The starting design is a 63-residue minibinder set against a GNAT family N-acetyltransferase from Comamonadaceae.

Target sequence: MNAAPPYLIRPALPEDAAGIAQLLHDIGWFKAYETHSAAQNTEAVQALLDELQAGPERSLMLVAQDAQQHIHGYCAVHWLPVAVLQGWEAYVSELFVAEAARGAGLGQQLLDAATQAARERHCIRIWLVNNRERPSYVRGFYSQQGWSEQAEMARFVLPL

Starting design: SEPVVFTAERRKAFYELIRRSQALRPFSEAEQRRRLAPLVAEGARHGIGEPVLAAGKYILGLS

The predicted pose of the binder on its target:
Amino acid sequence: MNAAPPYLIRPALPEDAAGIAQLLHDIGWFKAYETHSAAQNTEAVQALLDELQAGPERSLMLVAQDAQQHIHGYCAVHWLPVAVLQGWEAYVSELFVAEAARGAGLGQQLLDAATQAARERHCIRIWLVNNRERPSYVRGFYSQQGWSEQAEMARFVLPL
Amino acid sequence: SEPVVFTAERRKAFYELIRRSQALRPFSEAEQRRRLAPLVAEGARHGIGEPVLAAGKYILGLS
Repeated sequence: MNAAPPYLIRPALPEDAAGIAQLLHDIGWFKAYETHSAAQNTEAVQALLDELQAGPERSLMLVAQDAQQHIHGYCAVHWLPVAVLQGWEAYVSELFVAEAARGAGLGQQLLDAATQAARERHCIRIWLVNNRERPSYVRGFYSQQGWSEQAEMARFVLPL
Repeated sequence: SEPVVFTAERRKAFYELIRRSQALRPFSEAEQRRRLAPLVAEGARHGIGEPVLAAGKYILGLS
């Protein structure tokens, strides 16, 4: 009954920059976060948060904060107009949860909050890209929540 | 028991209330708590009282 700490999901603030940067560093997948100093990483995240706060009509970043004011996860979602759909779609660009907070359903809570915001935004659909080599794909995190994989789609990247 | 849905309107209200909370930084802790209370109450009328309380305490360094 007294196991898991409560998480409060809210929009990200510029003050969250250090916590988000630390989370991304601790995940260990991102070269920039391992090669840059903590201060450099915080500054880079701060700049993105400042832009999100200035233009909330295009995106939403949600953080999960515990009772000790630590950030244990976040989700970034963007509203995209799509002419072929004759409407709007939501794109989840990032969903990350600290290792210590995994198993408590926090990823699902963040994704549900983003999904409900997309519904209130009148988006026709919500989508994301899930790396097939990550544990979330292997265990079926999205499919178990009713998301459909579109395996015929390919992601193409051109570095600029 | 219902999760807060951050609509565009609620996000604008949240950021405005937090900006006003940031303005409380020069005050003493007691005065910060006293002045934060009506901002939380305003947030509650928009359905975001708990988020405003949590974020306001965080940016002011209150426990």

The binder's opening loop and helix 1 lay F6, F14, Y15 and I18 across target R10, P11 and L13, while binder Q22 and R25 reach target E15. Helix 3 rests against target L8, R10, E15, D16 and Q69.

All structures and outcomes here are computed, with no experimental confirmation. Each step makes one or more substitutions in the best binder so far, called the reference.

Problem 1. Should F14V be a worry for predicted binding, or not?

Solution. Yes, binding is predicted to worsen greatly. F14 in helix 1 lies against target R10, P11 and L13, and with valine the binder cannot be placed reliably. The small, branched side chain probably cannot cover the surface that the ring spans. F14 stays.

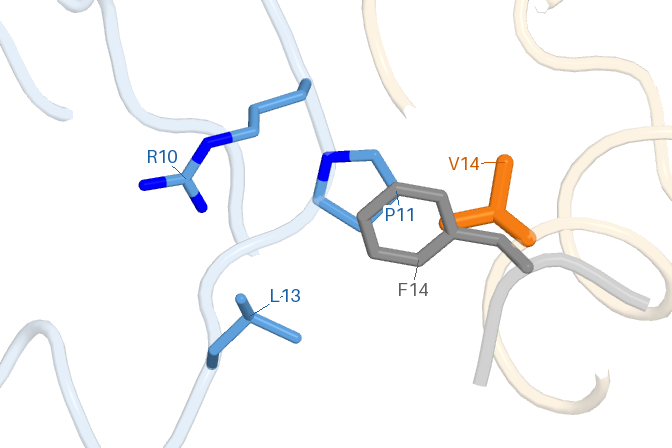
F14V beside target R10, P11 and L13, with the old side chain in gray, the new one in orange and target residues in blue. Only one of the repeated predictions is pictured each time, with dashes for its possible hydrogen bonds; the text follows the consensus of the predictions, so the two can differ.

Problem 2. Tag the predicted binding of the R11Q variant: better, worse or tie.

Solution. Better, by a large margin. In helix 1, binder R11 touches target L60 and hydrogen-bonds to the backbone of target P56 and S59. Glutamine trades the P56 bond for one to target R121. Binder F6 also gains a backbone hydrogen bond to R121, and binder Y15 meets target P56. Removing a positive charge near the target's arginine plausibly lets this region settle closer. R11Q is carried forward.

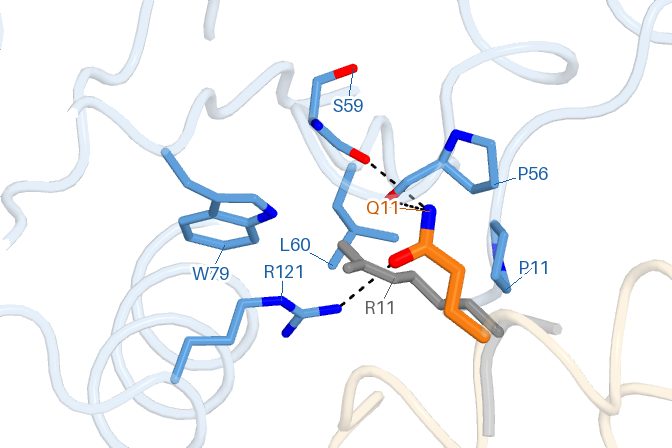
R11Q among target P56, S59, L60 and R121.

Problem 3. Can the I18M, Q22Y, Y58D variant be expected to out-bind the reference?

Solution. No, it is predicted to fall short. In helix 1, M18 still touches target L13, but Y22 only grazes target E15, where glutamine makes a hydrogen bond. In helix 3, D58 loses tyrosine's bond to the E15 backbone and brings a negative charge near target D16. The lost bonds or the repulsion could be responsible, and none of the three is kept.

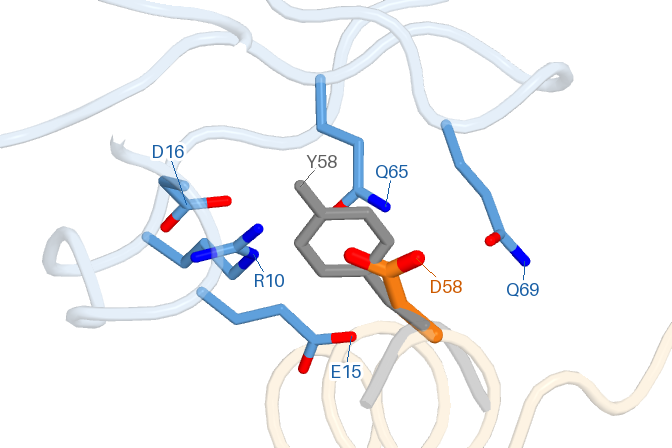
Y58D with target E15, D16 and Q69.

Problem 4. Compare the I59L variant with the reference: which is predicted to bind more tightly?

Solution. Neither; they look equivalent. Leucine in helix 3 retains the contact with target E15 and adds target L13, which binder Y15 ceases to touch. Binder R19 and Q22 gain hydrogen bonds to target Q53, yet the rearrangement brings no clear benefit. I59 stays.

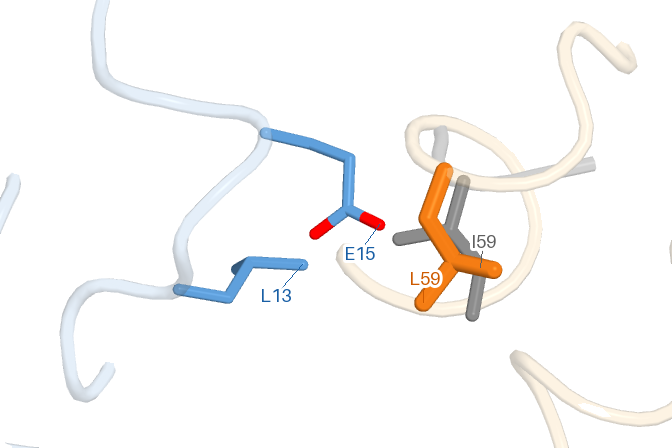
I59L next to target L13 and E15.

Problem 5. True or false: Q22H strengthens predicted binding.

Solution. False; computed binding is essentially unchanged. Histidine in helix 1 hydrogen-bonds to target E15 just as glutamine does, so one polar partner seems to stand in for another. The reference stands.

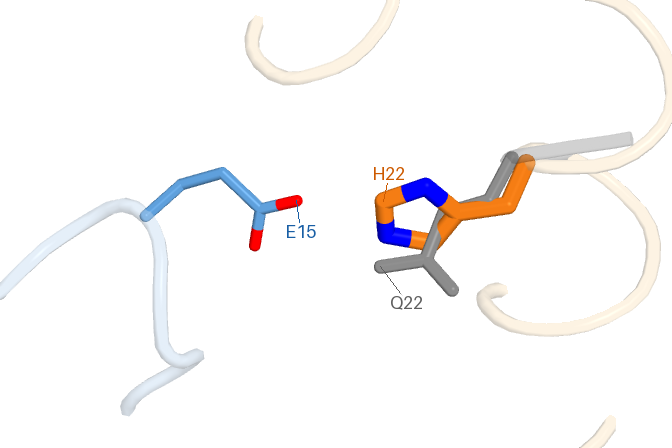
Q22H beside target E15.

Problem 6. Is predicted binding preserved, improved or reduced following F6W, A8P and L53S?

Solution. Preserved. In the opening loop, W6 keeps phenylalanine's contacts with target R10 and P11, exchanges target L60 for L62, and hydrogen-bonds to the backbone of target I9, while the bond to target R121 disappears. P8 in helix 1 rests on target E120 and R121, where alanine only brushes the latter. Position 53 in helix 3 makes no lasting contact either way, and binder Y58 gains a bond to target D16. Gains and losses may cancel, and the set is not adopted.

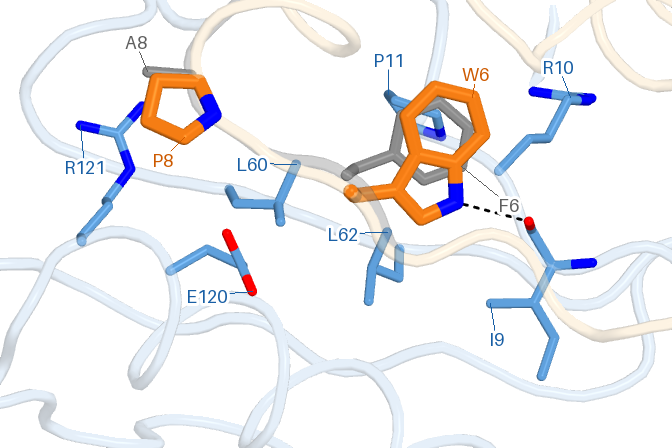
F6W and A8P with target I9, R10, P11, L62, E120 and R121.

Problem 7. Should A8E be a concern for predicted binding, or not?

Solution. No, it seems to leave modelled binding alone. Where alanine hardly reaches target R121, glutamate in helix 1 forms a salt bridge, but it also approaches the like charge of target E57. Binder F6 loses its bond to R121, and binder K12 replaces Y15 against target P56. These costs probably offset the bridge, and A8 stays.

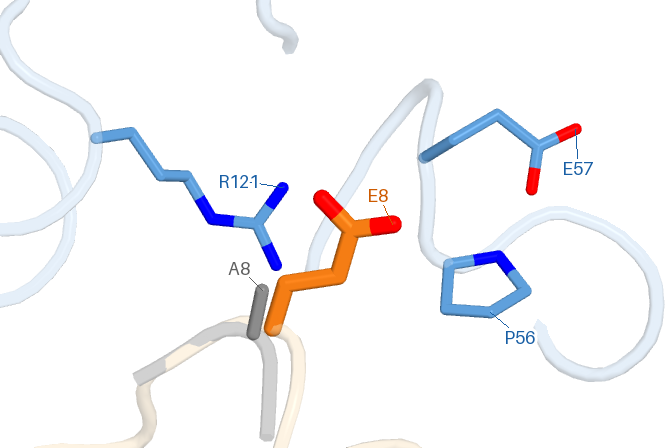
A8E near target P56, E57 and R121.

Problem 8. Tag the predicted binding of the Y15F variant: better, worse or tie.

Solution. Tie. Both rings sit in helix 1 against target P11, L13, Q53 and P56, which suggests that the ring does the work and the hydroxyl adds little. Y15 stays.

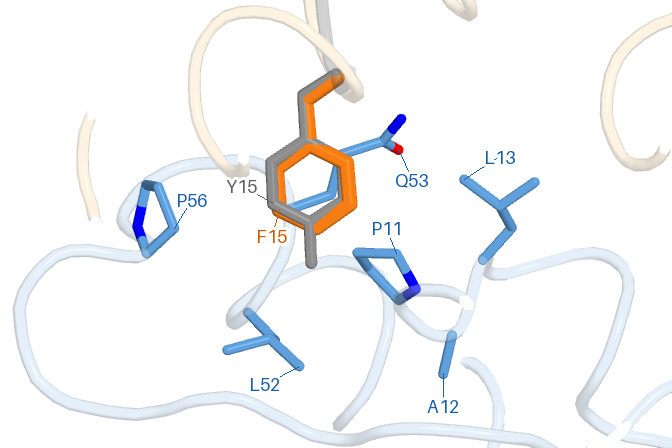
Y15F among target P11, L13, Q53 and P56.

Problem 9. Can the Q22R variant be expected to out-bind the reference?

Solution. Yes, it is predicted to bind more tightly. Arginine in helix 1 turns the hydrogen bond with target E15 into a salt bridge, lies against that residue and hydrogen-bonds to target Q53. Binder K12 also meets target P56. Length and a dependable positive charge probably supply what glutamine and histidine lack. Q22R joins the reference.

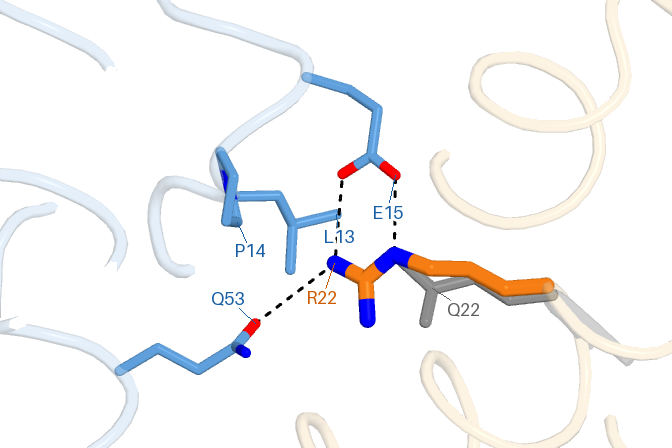
Q22R with target L13, P14, E15 and Q53.

Problem 10. Compare the F6W, A8P, Y58L variant with the reference: which is predicted to bind more tightly?

Solution. Neither; they come out about level. Binder W6 again reaches target I9 and L62 while losing the bond to target R121, and binder P8 leans on target E120 and R121. In helix 3, L58 gives up the bond to the target E15 backbone and only skims the surface. Binder K12 leaves target P56. The changes may balance, and none is kept from this step.

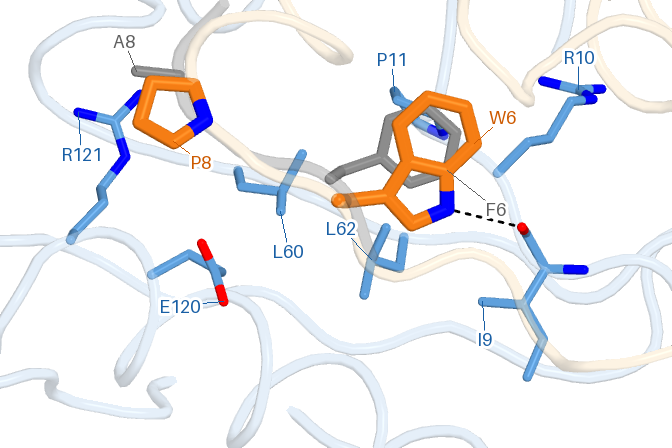
F6W and A8P beside target I9, P11, L62, E120 and R121.

Problem 11. True or false: combining A8Y, Q11L and F14E strengthens predicted binding.

Solution. False; binding is predicted to be far weaker. With these three helix 1 substitutions, no dependable bound arrangement emerges. Leucine cannot make glutamine's side-chain bonds to target S59 and R121, and glutamate puts a charge where a ring covers target P11 and L13. Step 1 makes the loss of F14 a likely cause, though it is not isolated here. All three are dropped.

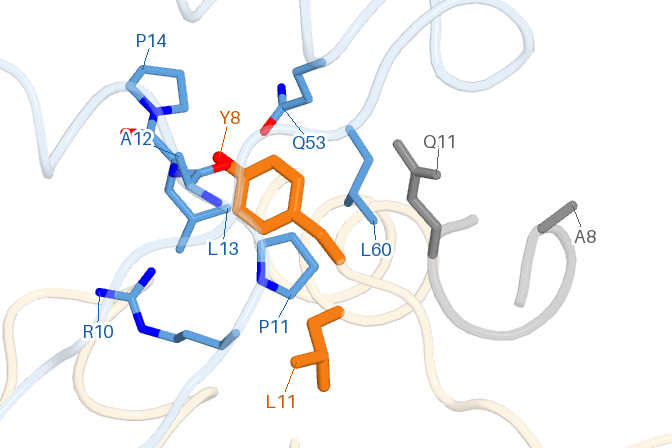
Q11L and A8Y, with the variant laid onto the earlier design's pose, shown with target R10, P11, L13 and L60.

Problem 12. Is predicted binding preserved, improved or reduced following F6M, T7S and E50L?

Solution. Reduced, and sharply. In the opening loop, M6 keeps target P11 and R121 but exchanges target R10 for L60, while S7 touches target E120 as threonine does. In helix 3, L50 nearly loses glutamate's contact with target L8. Losing the aromatic ring may matter, but these modest shifts do not fully explain so large a drop. The reference stands.

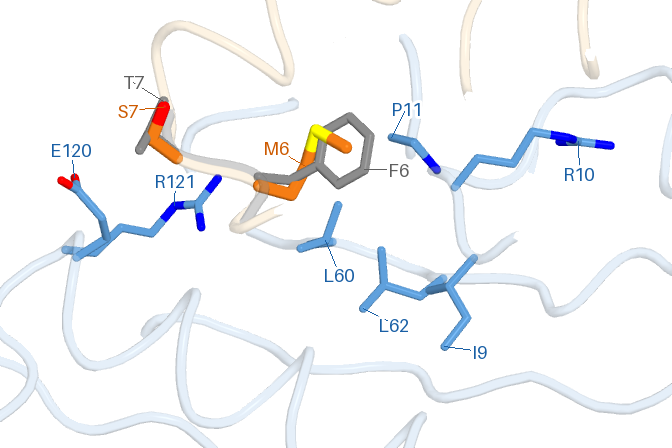
F6M and T7S with target R10, P11, L60, E120 and R121.

Problem 13. Should I59K be a worry for predicted binding, or not?

Solution. Yes, binding is expected to be much weaker. Lysine in helix 3 still touches target E15 and even adds a salt bridge. However, binder R22 loses its packing against E15 and its bond to target Q53, and binder Y15 leaves target L13. With binder R22 and R25 already at E15, a third positive charge may crowd a spot where isoleucine or leucine fits. I59 stays.

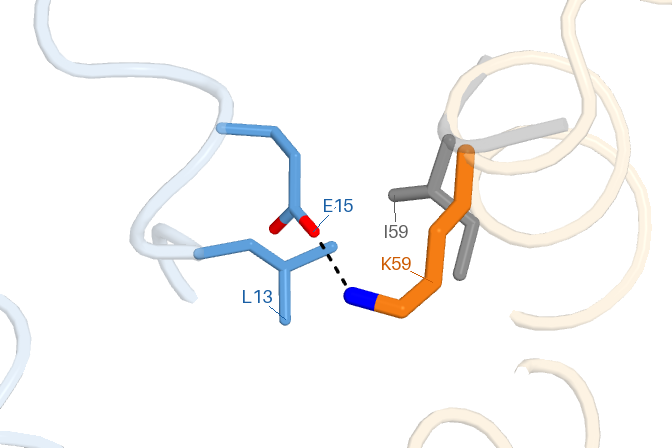
I59K beside target L13 and E15.

Problem 14. Tag the predicted binding of the T7Y, Q11V, Y15S variant: better, worse or tie.

Solution. Worse, by a large margin. Y7 in the loop still meets target E120, but in helix 1, V11 retains only target L60, and S15 holds none of tyrosine's contacts. The binder shifts, and its F6 and R22 lose their bonds to target R121 and Q53, respectively. The missing amide and ring are both plausible causes. None of the three is kept.

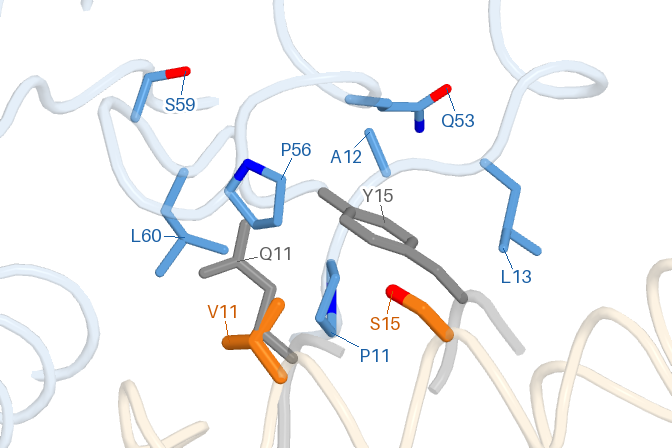
Q11V and Y15S among target P11, L13, Q53, P56, S59 and L60.

Problem 15. Can the Y58L variant be expected to out-bind the reference?

Solution. No, the prediction is a tie. Leucine in helix 3 keeps target Q69 but loses both the packing and the backbone hydrogen bond at target E15, so those interactions appear dispensable. The reference is unchanged.

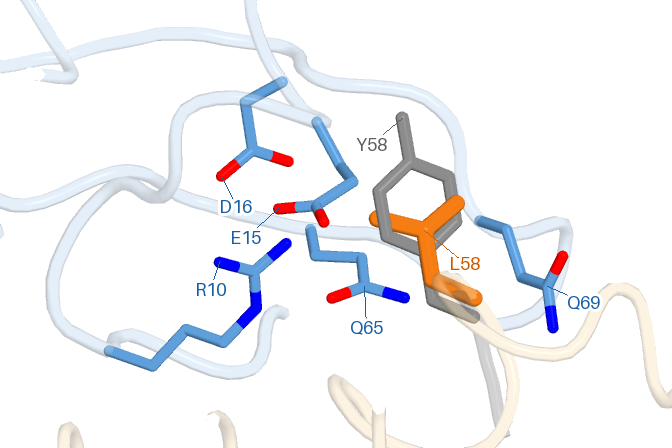
Y58L with target E15, D16 and Q69.

Problem 16. Compare the F6W, I18A, Y58L variant with the reference: which is predicted to bind more tightly?

Solution. The variant. Binder W6 adds target L62 and the bond to the target I9 backbone, this time keeping its own backbone bond to target R121. A18 in helix 1 still touches target L13, binder L58 rests on target E15, and binder A55 leaves target R10.

Both earlier W6 variants contain P8 and lack the R121 bond, so proline may mask a benefit of tryptophan. I18A is never tested alone, however, and could also account for the gain. All three are carried forward.

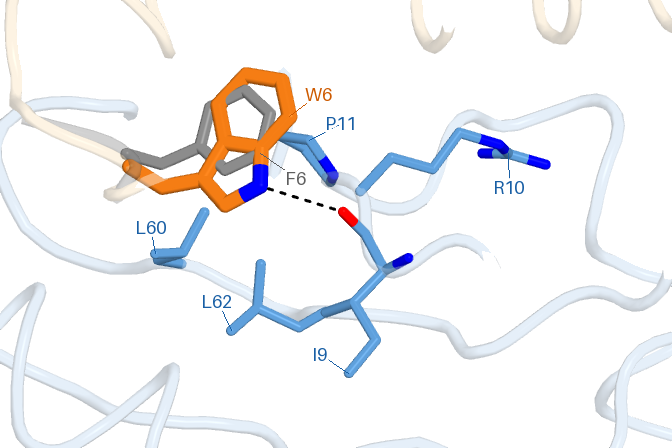
F6W among target I9, R10, P11, L60 and L62.

Problem 17. True or false: R10K in the binder strengthens predicted binding.

Solution. False; modelled binding is about the same. Neither side chain at this helix 1 position holds a contact with the target, and the charge is conserved. The arginine stays.

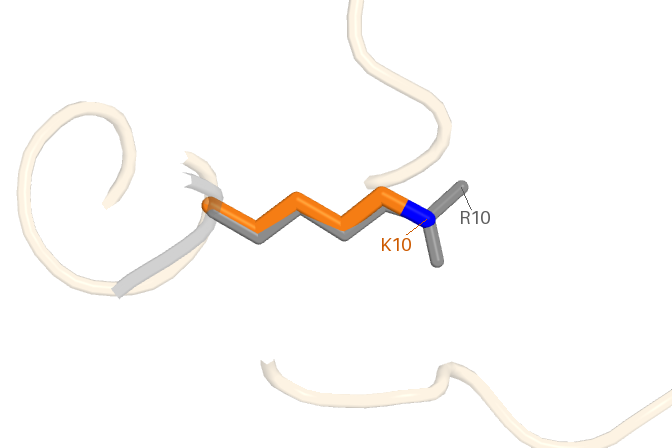
R10K in the binder, with no target residue close enough to be drawn.

The best design overall comes from step 16. It carries F6W, R11Q, I18A, Q22R and Y58L, has a confidently modelled interface, and is predicted to bind far better than the start.

Final design: SEPVVWTAERQKAFYELARRSRALRPFSEAEQRRRLAPLVAEGARHGIGEPVLAAGKLILGLS

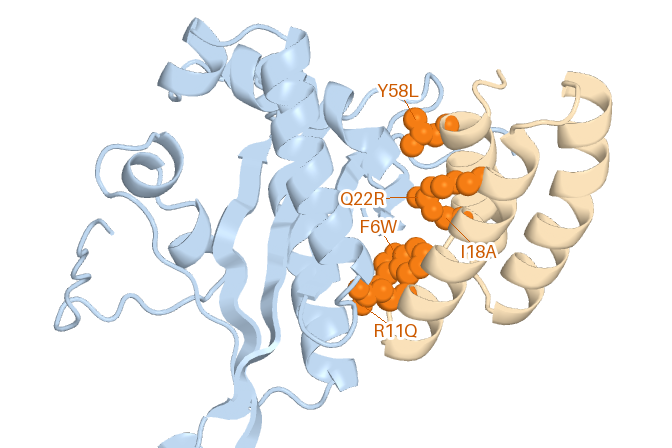
The final complex, with the target in pale blue, the binder in pale orange and the side chains that differ from the start as orange spheres.

The predictions favor aromatic side chains at binder positions 6, 14 and 15, covering the target surface around R10, P11 and L13. The evidence is most direct for F14, while position 6 accepts phenylalanine or tryptophan and position 15 tyrosine or phenylalanine. Flanking these, they favor neutral glutamine at binder position 11, bonding to target S59 and R121, and arginine at 22, reaching target E15 and Q53. Binder position 59 suits isoleucine or leucine, 58 tolerates leucine, and 18 can be alanine, at least in the final combination.

They argue against shrinking F14 and against positive charge at binder positions 11 and 59, even when it brings a new salt bridge. Less certainly, since the substitutions come in groups, they disfavor removing the rings at 6 and 15, making 11 nonpolar, or placing an acid at 58 beside target D16.